Scientist: The target is a bacterial ferredoxin, one of a family of small electron-carrying proteins. What does the surface covered by the binder look like?

Colleague: It is mixed. One part is a loop of small and greasy residues with cysteines. Beside it lie a second loop with an exposed tyrosine and helices offering an acid, another tyrosine and leucines. The binder is an 86-residue helical minibinder, and its third and fourth helices cover this surface.

Scientist: Here are the two chains we start from.
Target, ferredoxin: MATHFVTLITPEGETRLECSEDLSILDTASAHGLALPAVCRGGACSACVAKQVAGEAPDQSEQSYLSDEEVEAGYVLLCVAYARGECSFETHKTAEYLEQLAAKEV
Starting binder: GAREEYEEFIEEIVRLLRERGFTEEAEKFRELMLEKLRGYRPSPDPSRKEMLGFVFINMAKNPSVFKSKALLRRIHAVLIEHFVLQ

The two are predicted to dock like this:
């Protein structure tokens, strides 16, 4: 079973986790005692949204909320994101995400 | 019980949507959520986060409940802003 190092940059600090390809980044963080924001846990809302800042794009094919443009811009729903290489994310991005969404709809 | 808590939460959202000018959507939202609740077996003493998760899952499973995906995403944002970011 392949694993990858994932760096999570949270308001509390930076944490590096070894993530199995078969476990979501959100669930991996929970297993290591790092509580990240989540509501639906099914890729259906922006509560767990993060912004990728480095590395390989994760598999988030199950997500159903973000637009293709937003995914290309680096937004990731951590509850259904699976690491496929070393990667880094800024977490706790729900407010930033909603602000950019509102700006596009004006 | 738990079902009554879900029903009250659904009505709270309906009131919020109506206050924000989403009157037609509020009625469609109520109809969908009550339909899905009838087939759902809630945990005892549900948290508001748990109930909001139920709402978002069923909105995602029923993307045509509103006229467009853009409207669905606007309503989703209203709920996140009110219940999560407040």
């Amino acid at each position: 079973m392949a694993t990858h190092f994932v760096t999570l940059i949270t308001p509390e600090g930076e944490t590096r986790l070894e993530c199995s390809e078969d476990l979501s980044i959100l669930d991996t963080a929970s297993a290591h005692g790092l509580a990240l924001p989540a509501v639906c846990r099914g890729g259906a809302c922006s509560a767990c949204v993060a912004k990728q800042v480095a590395g390989e794009a994760p598999d988030q094919s199950e997500q159903s909320y973000l637009s293709d443009e937003e995914v290309e811009a680096g937004y990731v729903l951590l509850c259904v994101a699976y690491a496929r290489g070393e990667c880094s994310f800024e977490t706790h991005k729900t407010a930033e995400y909603l602000e950019q969404l509102a700006a596009k709809e004006v | 019980g738990a079902r009554e808590e879900y029903e009250e939460f659904i009505e709270e959202i309906v009131r919020l949507l109506r206050e924000r000018g989403f009157t037609e959507e509020a009625e469609k939202f109520r109809e969908l959520m009550l339909e899905k609740l009838r087939g759902y077996r809630p945990s005892p003493d549900p948290s508001r986060k748990e109930m909001l998760g139920f709402v978002f899952i069923n909105m995602a499973k029923n993307p045509s409940v509103f006229k467009s995906k853009a409207l669905l995403r606007r309503i989703h944002a209203v709920l996140i802003e009110h219940f999560v970011l407040q």

Colleague: In the starting model, binder helix 3 lays L52 and F56 on the target's V39, and I57 on its C40. Helix 4 brings R73 to the target's E70 and Y97, H76 to C45 and Y65, I80 to A47 and L98, and L85 to T94 and A95. Both the structures and the verdicts on binding come from computation; nothing here is a laboratory measurement.

Scientist: Trial 1 makes D45G in a binder loop, with the starting design as the incumbent. Does it gain binding?

Colleague: No, predicted binding is neutral, and the incumbent stays. Neither the aspartate nor the glycine has a steady contact with the target. Losing a charge there probably matters little because nothing on the target is close enough to feel it.

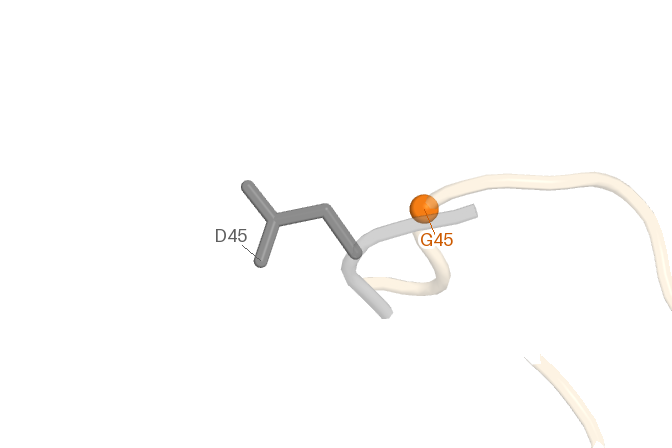
Close-up of D45G, with the old side chain in gray and the new one in orange; no target residue, which would be blue, is close enough to be drawn. Each close-up shows one of several predicted models, with close polar atoms joined by dashes; the text goes by what most predictions agree on, which may be fewer bonds.

Scientist: Trial 2 is R73Y, on helix 4. Is it an improvement or a regression?

Colleague: Neither; it is predicted to perform on par, so the incumbent stays. R73 forms a salt bridge with the target's E70, hydrogen-bonds to Y97 and rests on L101. Y73 gives those up, and instead lies against the target's Y65 and hydrogen-bonds to its backbone. The new aromatic and polar contacts may roughly repay the lost charge pairing.

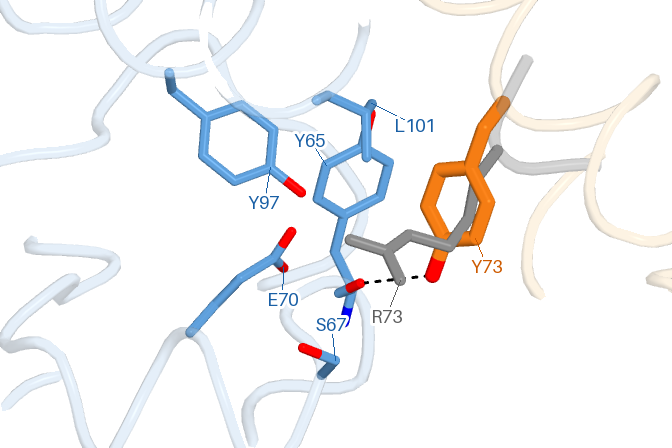
Close-up of R73Y with target residues Y65, S67, E70, Y97 and L101.

Scientist: Trial 3 combines G53A on helix 3 with H76N on helix 4. Does the pair bind less well than the incumbent?

Colleague: No, it is predicted to bind far better, and it becomes the incumbent. G53 only grazes the target's V39 and C40, while A53 makes a proper contact with V39. N76 keeps the histidine's contacts with C45 and Y65 and adds a hydrogen bond to the backbone of A44. A small polar side chain seems to suit that spot, though the trial can't divide the credit between the two mutations.

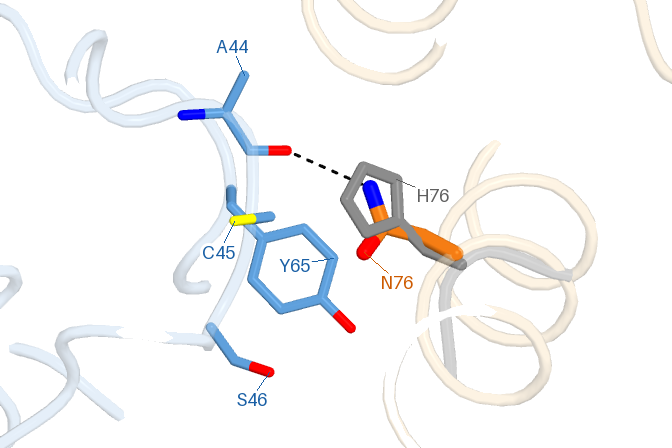
Close-up of H76N with target residues A44, C45, S46 and Y65.

Scientist: Trial 4 reverses a charge on helix 3: K49E. Is that a gain of binding?

Colleague: No, binding is predicted to be neutral, and the incumbent stays. K49 lies lightly against the target's A38 and V39; E49 rests more firmly on V39. Elsewhere, the binder's R74 picks up a salt bridge with the target's E105. The residues K49 touches are uncharged, which may be why the sign of the charge matters little.

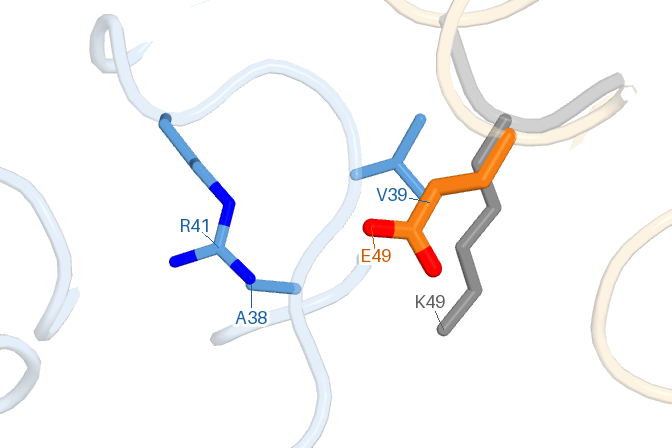
Close-up of K49E with target residues A38, V39 and R41.

Scientist: Trial 5 pairs F56N on helix 3 with N76H, which restores the starting histidine on helix 4. Improvement or regression?

Colleague: A regression, and a large one by prediction; the incumbent stays. F56 covers the target's V39, C40 and C45, and N76 holds the A44 backbone. With both changed, the model can't place the binder reliably, so the new contacts can't be read. Swapping a large aromatic for a small polar group probably gives up greasy contact, but the two effects aren't separated here.

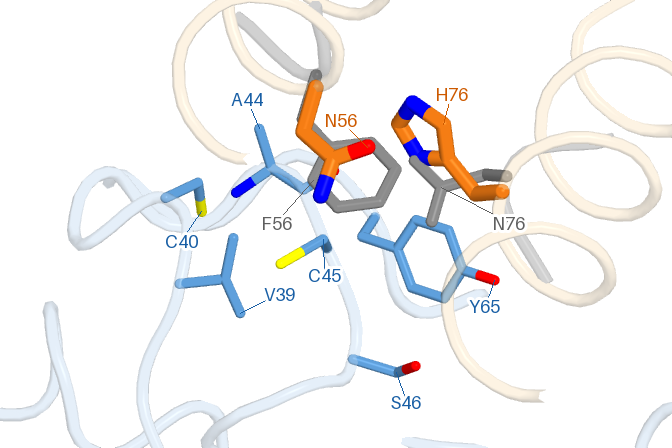
Close-up of F56N and N76H with target residues V39, C40, A44, C45, S46 and Y65.

Scientist: Trial 6 is V84W, late in helix 4. Does it bind less well?

Colleague: No, just as well, according to the prediction, so the incumbent stays. V84 has only a light touch on the target's V39, whereas W84 spreads over P37, A38, V39 and A47. Meanwhile the binder's I80 loses its contact with L98. That loss may offset what the larger side chain gains.

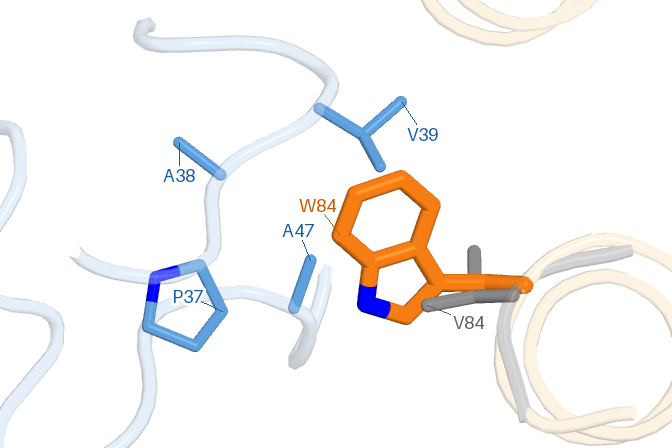
Close-up of V84W with target residues P37, A38, V39 and A47.

Scientist: Trial 7 joins L52K on helix 3 with E81Q on helix 4. Does it gain binding?

Colleague: No, it is predicted to lose a great deal, and the incumbent stays. K52 still reaches the target's V39, as L52 does, but A53 loses its own contact there. Residue 81 only brushes L98 in either form. A charged side chain is probably a poor match for greasy V39, though E81Q came along too.

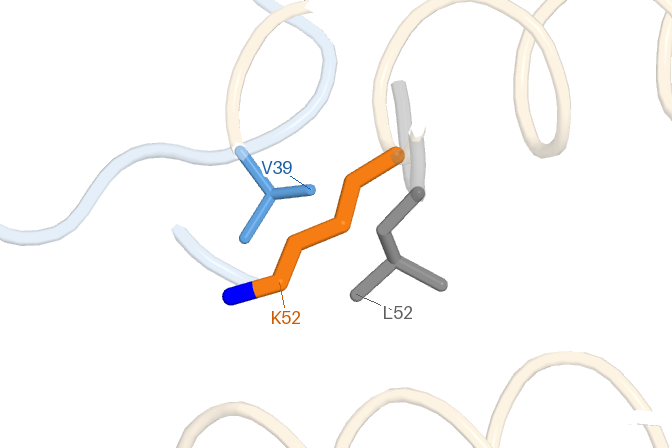
Close-up of L52K with target residue V39.

Scientist: Trial 8 is A53V/R73K, one mutation on each of the two helices. Improvement or regression?

Colleague: A large regression, as predicted, and the incumbent stays. V53 touches the target's C40 as well as V39, but F56 loses its contact with C40. K73 keeps the salt bridge with E70 and the hydrogen bond to Y97, yet its side chain no longer bonds to the backbone of Y65. Lysine keeps the charge but has fewer hydrogen-bonding groups than arginine, which may contribute; the pair can't be untangled.

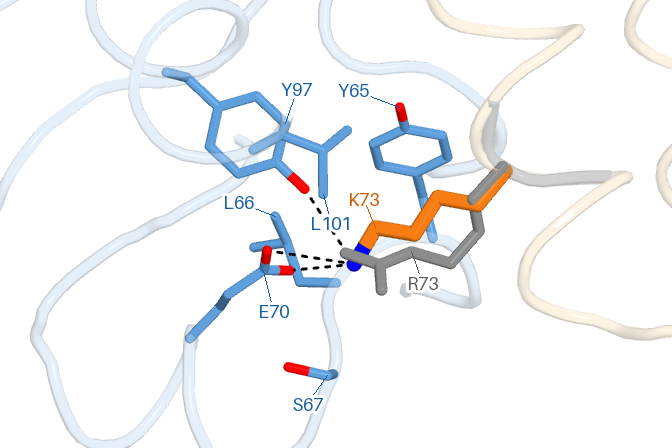
Close-up of R73K with target residues Y65, L66, S67, E70, Y97 and L101.

Scientist: Trial 9 puts two larger side chains next to each other on helix 3, L52R/A53Y. Does it bind less well?

Colleague: Yes, far less well in the prediction, so the incumbent stays. Both L52 and A53 rest on the target's V39, and with the pair replaced the modelled placement is too uncertain to interpret. Bulk and charge may simply not fit where a leucine and a small alanine sit, but which mutation does the harm is unknown.

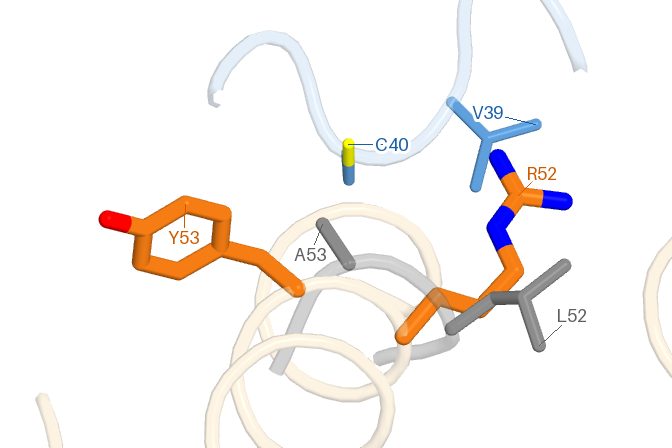
Close-up of L52R and A53Y with target residues V39 and C40.

Scientist: Trial 10 is I57M/N76L. Is it a gain of binding?

Colleague: No, a heavy loss is predicted, and the incumbent stays. I57 sits on the target's C40, and N76 bonds to the backbone of A44. The model again gives no trustworthy placement. Leucine can't form the asparagine's side-chain hydrogen bond, a likely part of the cost, though I57M may share the blame.

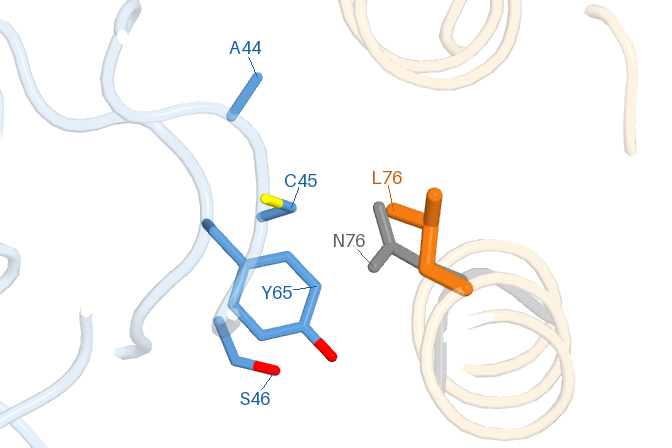
Close-up of N76L with target residues A44, C45, S46 and Y65.

Scientist: Trial 11 makes I57L alone. Improvement or regression?

Colleague: An improvement in predicted binding, and L57 is carried forward in a new incumbent. Both isoleucine and leucine rest on the target's C40. They are equally greasy and equal in size, differing only in shape, and the listed contacts don't show why leucine does better.

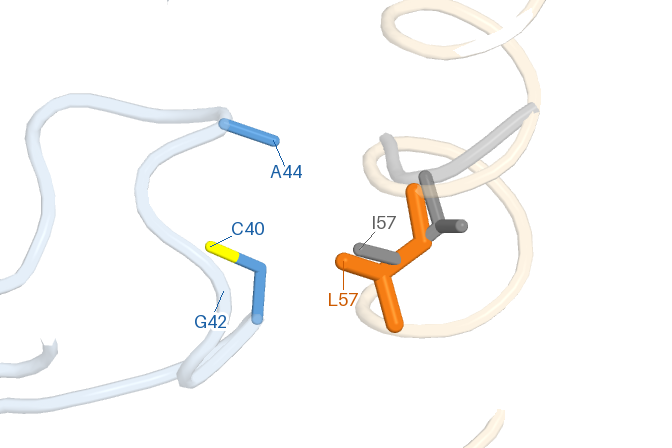
Close-up of I57L with target residues C40, G42 and A44.

Scientist: Trial 12 brings two methionines, F56M on helix 3 and R74M on helix 4. Does it bind less well?

Colleague: Yes, the prediction is less well, and the incumbent stays. M56 keeps C45 but loses the target's V39 and C40. M74 loses R74's contact with E105, and I80 lets go of A47. Methionine lacks phenylalanine's aromatic ring, which may explain the thinner cover, but R74M could contribute too.

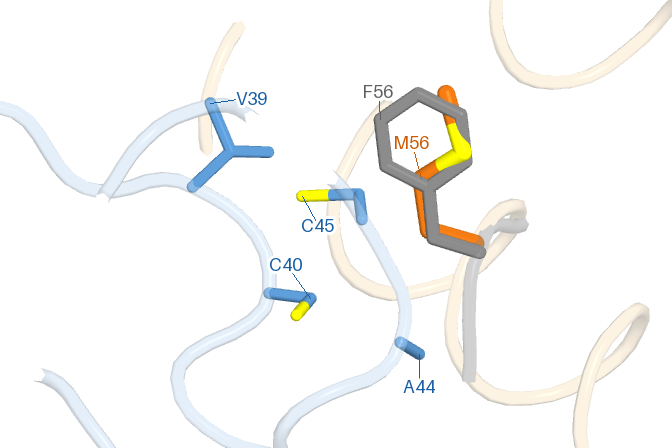
Close-up of F56M with target residues V39, C40, A44 and C45.

Scientist: Trial 13 enlarges two positions, A60L on helix 3 and I80F on helix 4. Does it gain binding?

Colleague: No, it loses much of it in the prediction, and the incumbent stays. L60 contacts the target's A44 and S64 more fully than A60, and F80 adds T94 while dropping C45. However, L85 loses both T94 and A95, and R73 loses its backbone hydrogen bond to Y65. The extra bulk may be displacing neighbors, with neither mutation singled out.

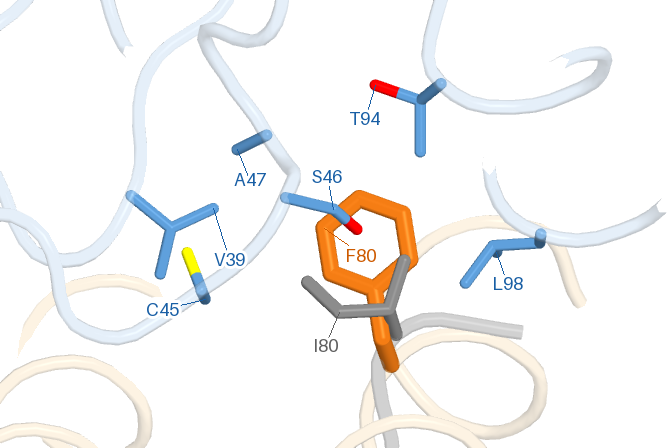
Close-up of I80F with target residues V39, C45, S46, A47, T94 and L98.

Scientist: Trial 14 is N76H by itself. Improvement or regression?

Colleague: A large predicted regression; the incumbent stays. H76 keeps the contacts with the target's C45 and Y65 and the hydrogen bond to the A44 backbone. The only listed loss is I80's contact with C45. That seems too little to explain the size of the drop, but this trial does isolate position 76, and it favors asparagine.

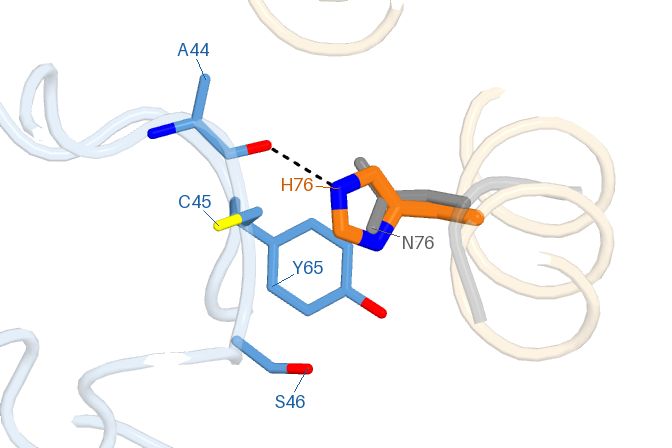
Close-up of N76H with target residues A44, C45, S46 and Y65.

Scientist: Trial 15 is L57S/A77I. Does it bind less well?

Colleague: Yes, far less well by prediction, and the incumbent stays. L57 rests on the target's C40, while A77 only skims Y65, L98 and L101. No dependable pose emerges for the pair. Serine is smaller and more polar than leucine, so greasy contact is probably lost, but A77I may also do damage.

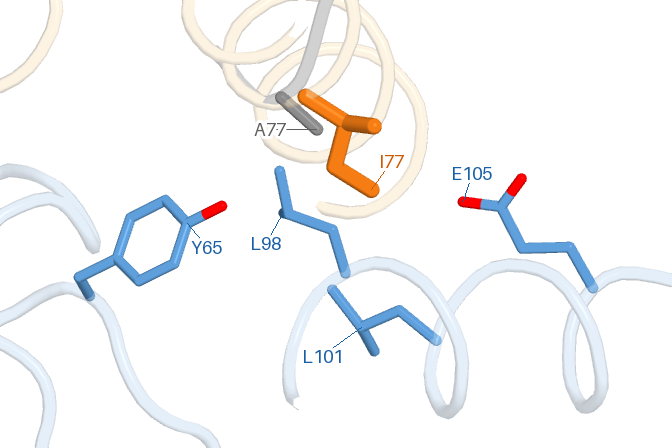
Close-up of A77I with target residues Y65, L98, L101 and E105.

Scientist: Trial 16 is E25F, on helix 2. Is it a gain of binding?

Colleague: No, predicted binding is neutral, and the incumbent stays. Neither side chain has a steady contact with the target, so a greasy ring there has nothing to grip.

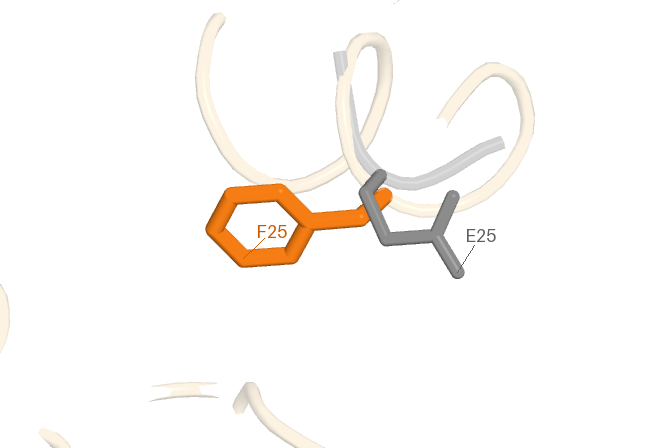
Close-up of E25F; no target residue is close enough to be drawn.

Scientist: Trial 17 is R73H. Improvement or regression?

Colleague: A large regression is predicted, and the incumbent stays. H73 keeps its hydrogen bonds to the target's Y97 and the Y65 backbone, and gains L101. It loses the salt bridge with E70 and the bond from its own backbone to Y65. Histidine is mostly uncharged at neutral pH, so the weaker pairing with E70 is a plausible cause.

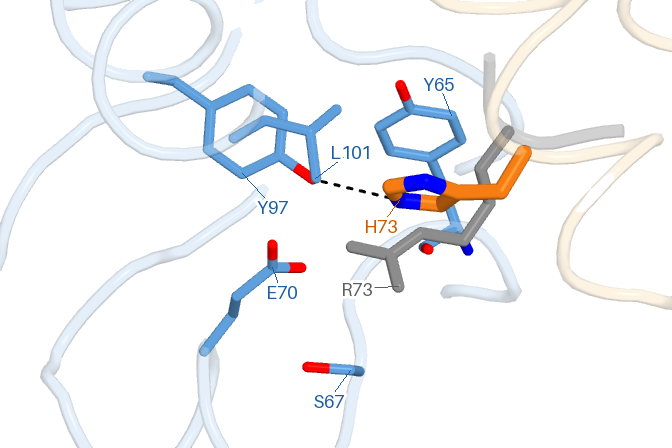
Close-up of R73H with target residues Y65, S67, E70, Y97 and L101.

Scientist: Trial 18 is L57R. Does it bind less well?

Colleague: Yes, far less well, the prediction says, and the incumbent stays. L57 rests squarely on the target's C40; R57 hardly reaches it. A long charged side chain is probably a poor substitute for a greasy one here.

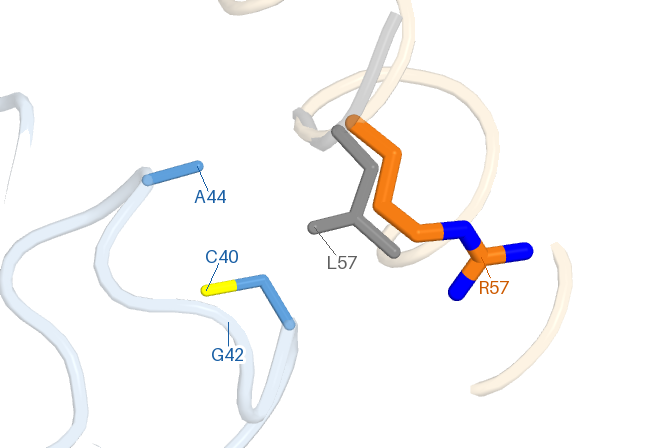
Close-up of L57R with target residues C40, G42 and A44.

Scientist: So which design finishes best?

Colleague: The incumbent from trial 11, which carries G53A, H76N and I57L. It is predicted to bind far better than the starting design, with a confidently modelled interface.
Final binder: GAREEYEEFIEEIVRLLRERGFTEEAEKFRELMLEKLRGYRPSPDPSRKEMLAFVFLNMAKNPSVFKSKALLRRINAVLIEHFVLQ

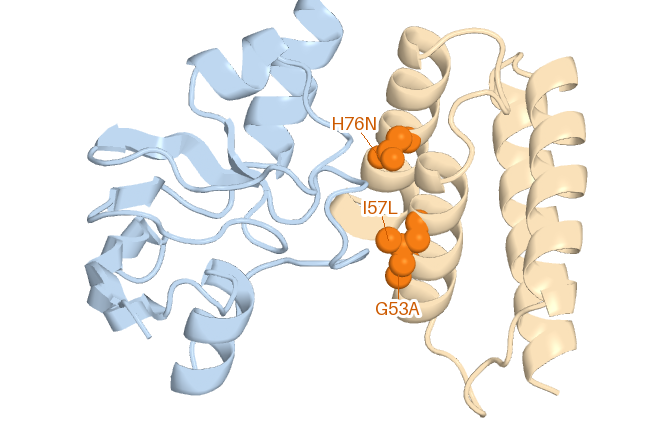
The whole final complex, target in pale blue and binder in pale orange, with the side chains that differ from the start as orange spheres.

Scientist: What does this target want from a binder?

Colleague: On helix 3, the predictions favor a greasy face against the target's V39, C40 and C45: leucine at 52 and 57, phenylalanine at 56, and small alanine at 53. Arginine or serine at 57 is best avoided, and so, probably, is charge at 52, though every trial there carried a second mutation. The same doubt covers larger residues at 53 and changes to F56.

On helix 4, they favor asparagine at 76, facing A44, C45 and Y65; histidine alone is costly there. Arginine at 73 suits E70, Y97 and Y65. Tyrosine is neutral there in the starting design, but histidine is costly in the later one, so the surroundings may matter. Isoleucine at 80 and leucine at 85 cover A47, L98, T94 and A95, and adding bulk at 60 and 80 together looks unwise. Positions 49 and 84 tolerate the changes tried, while 25 and 45, away from the target, offer little to gain.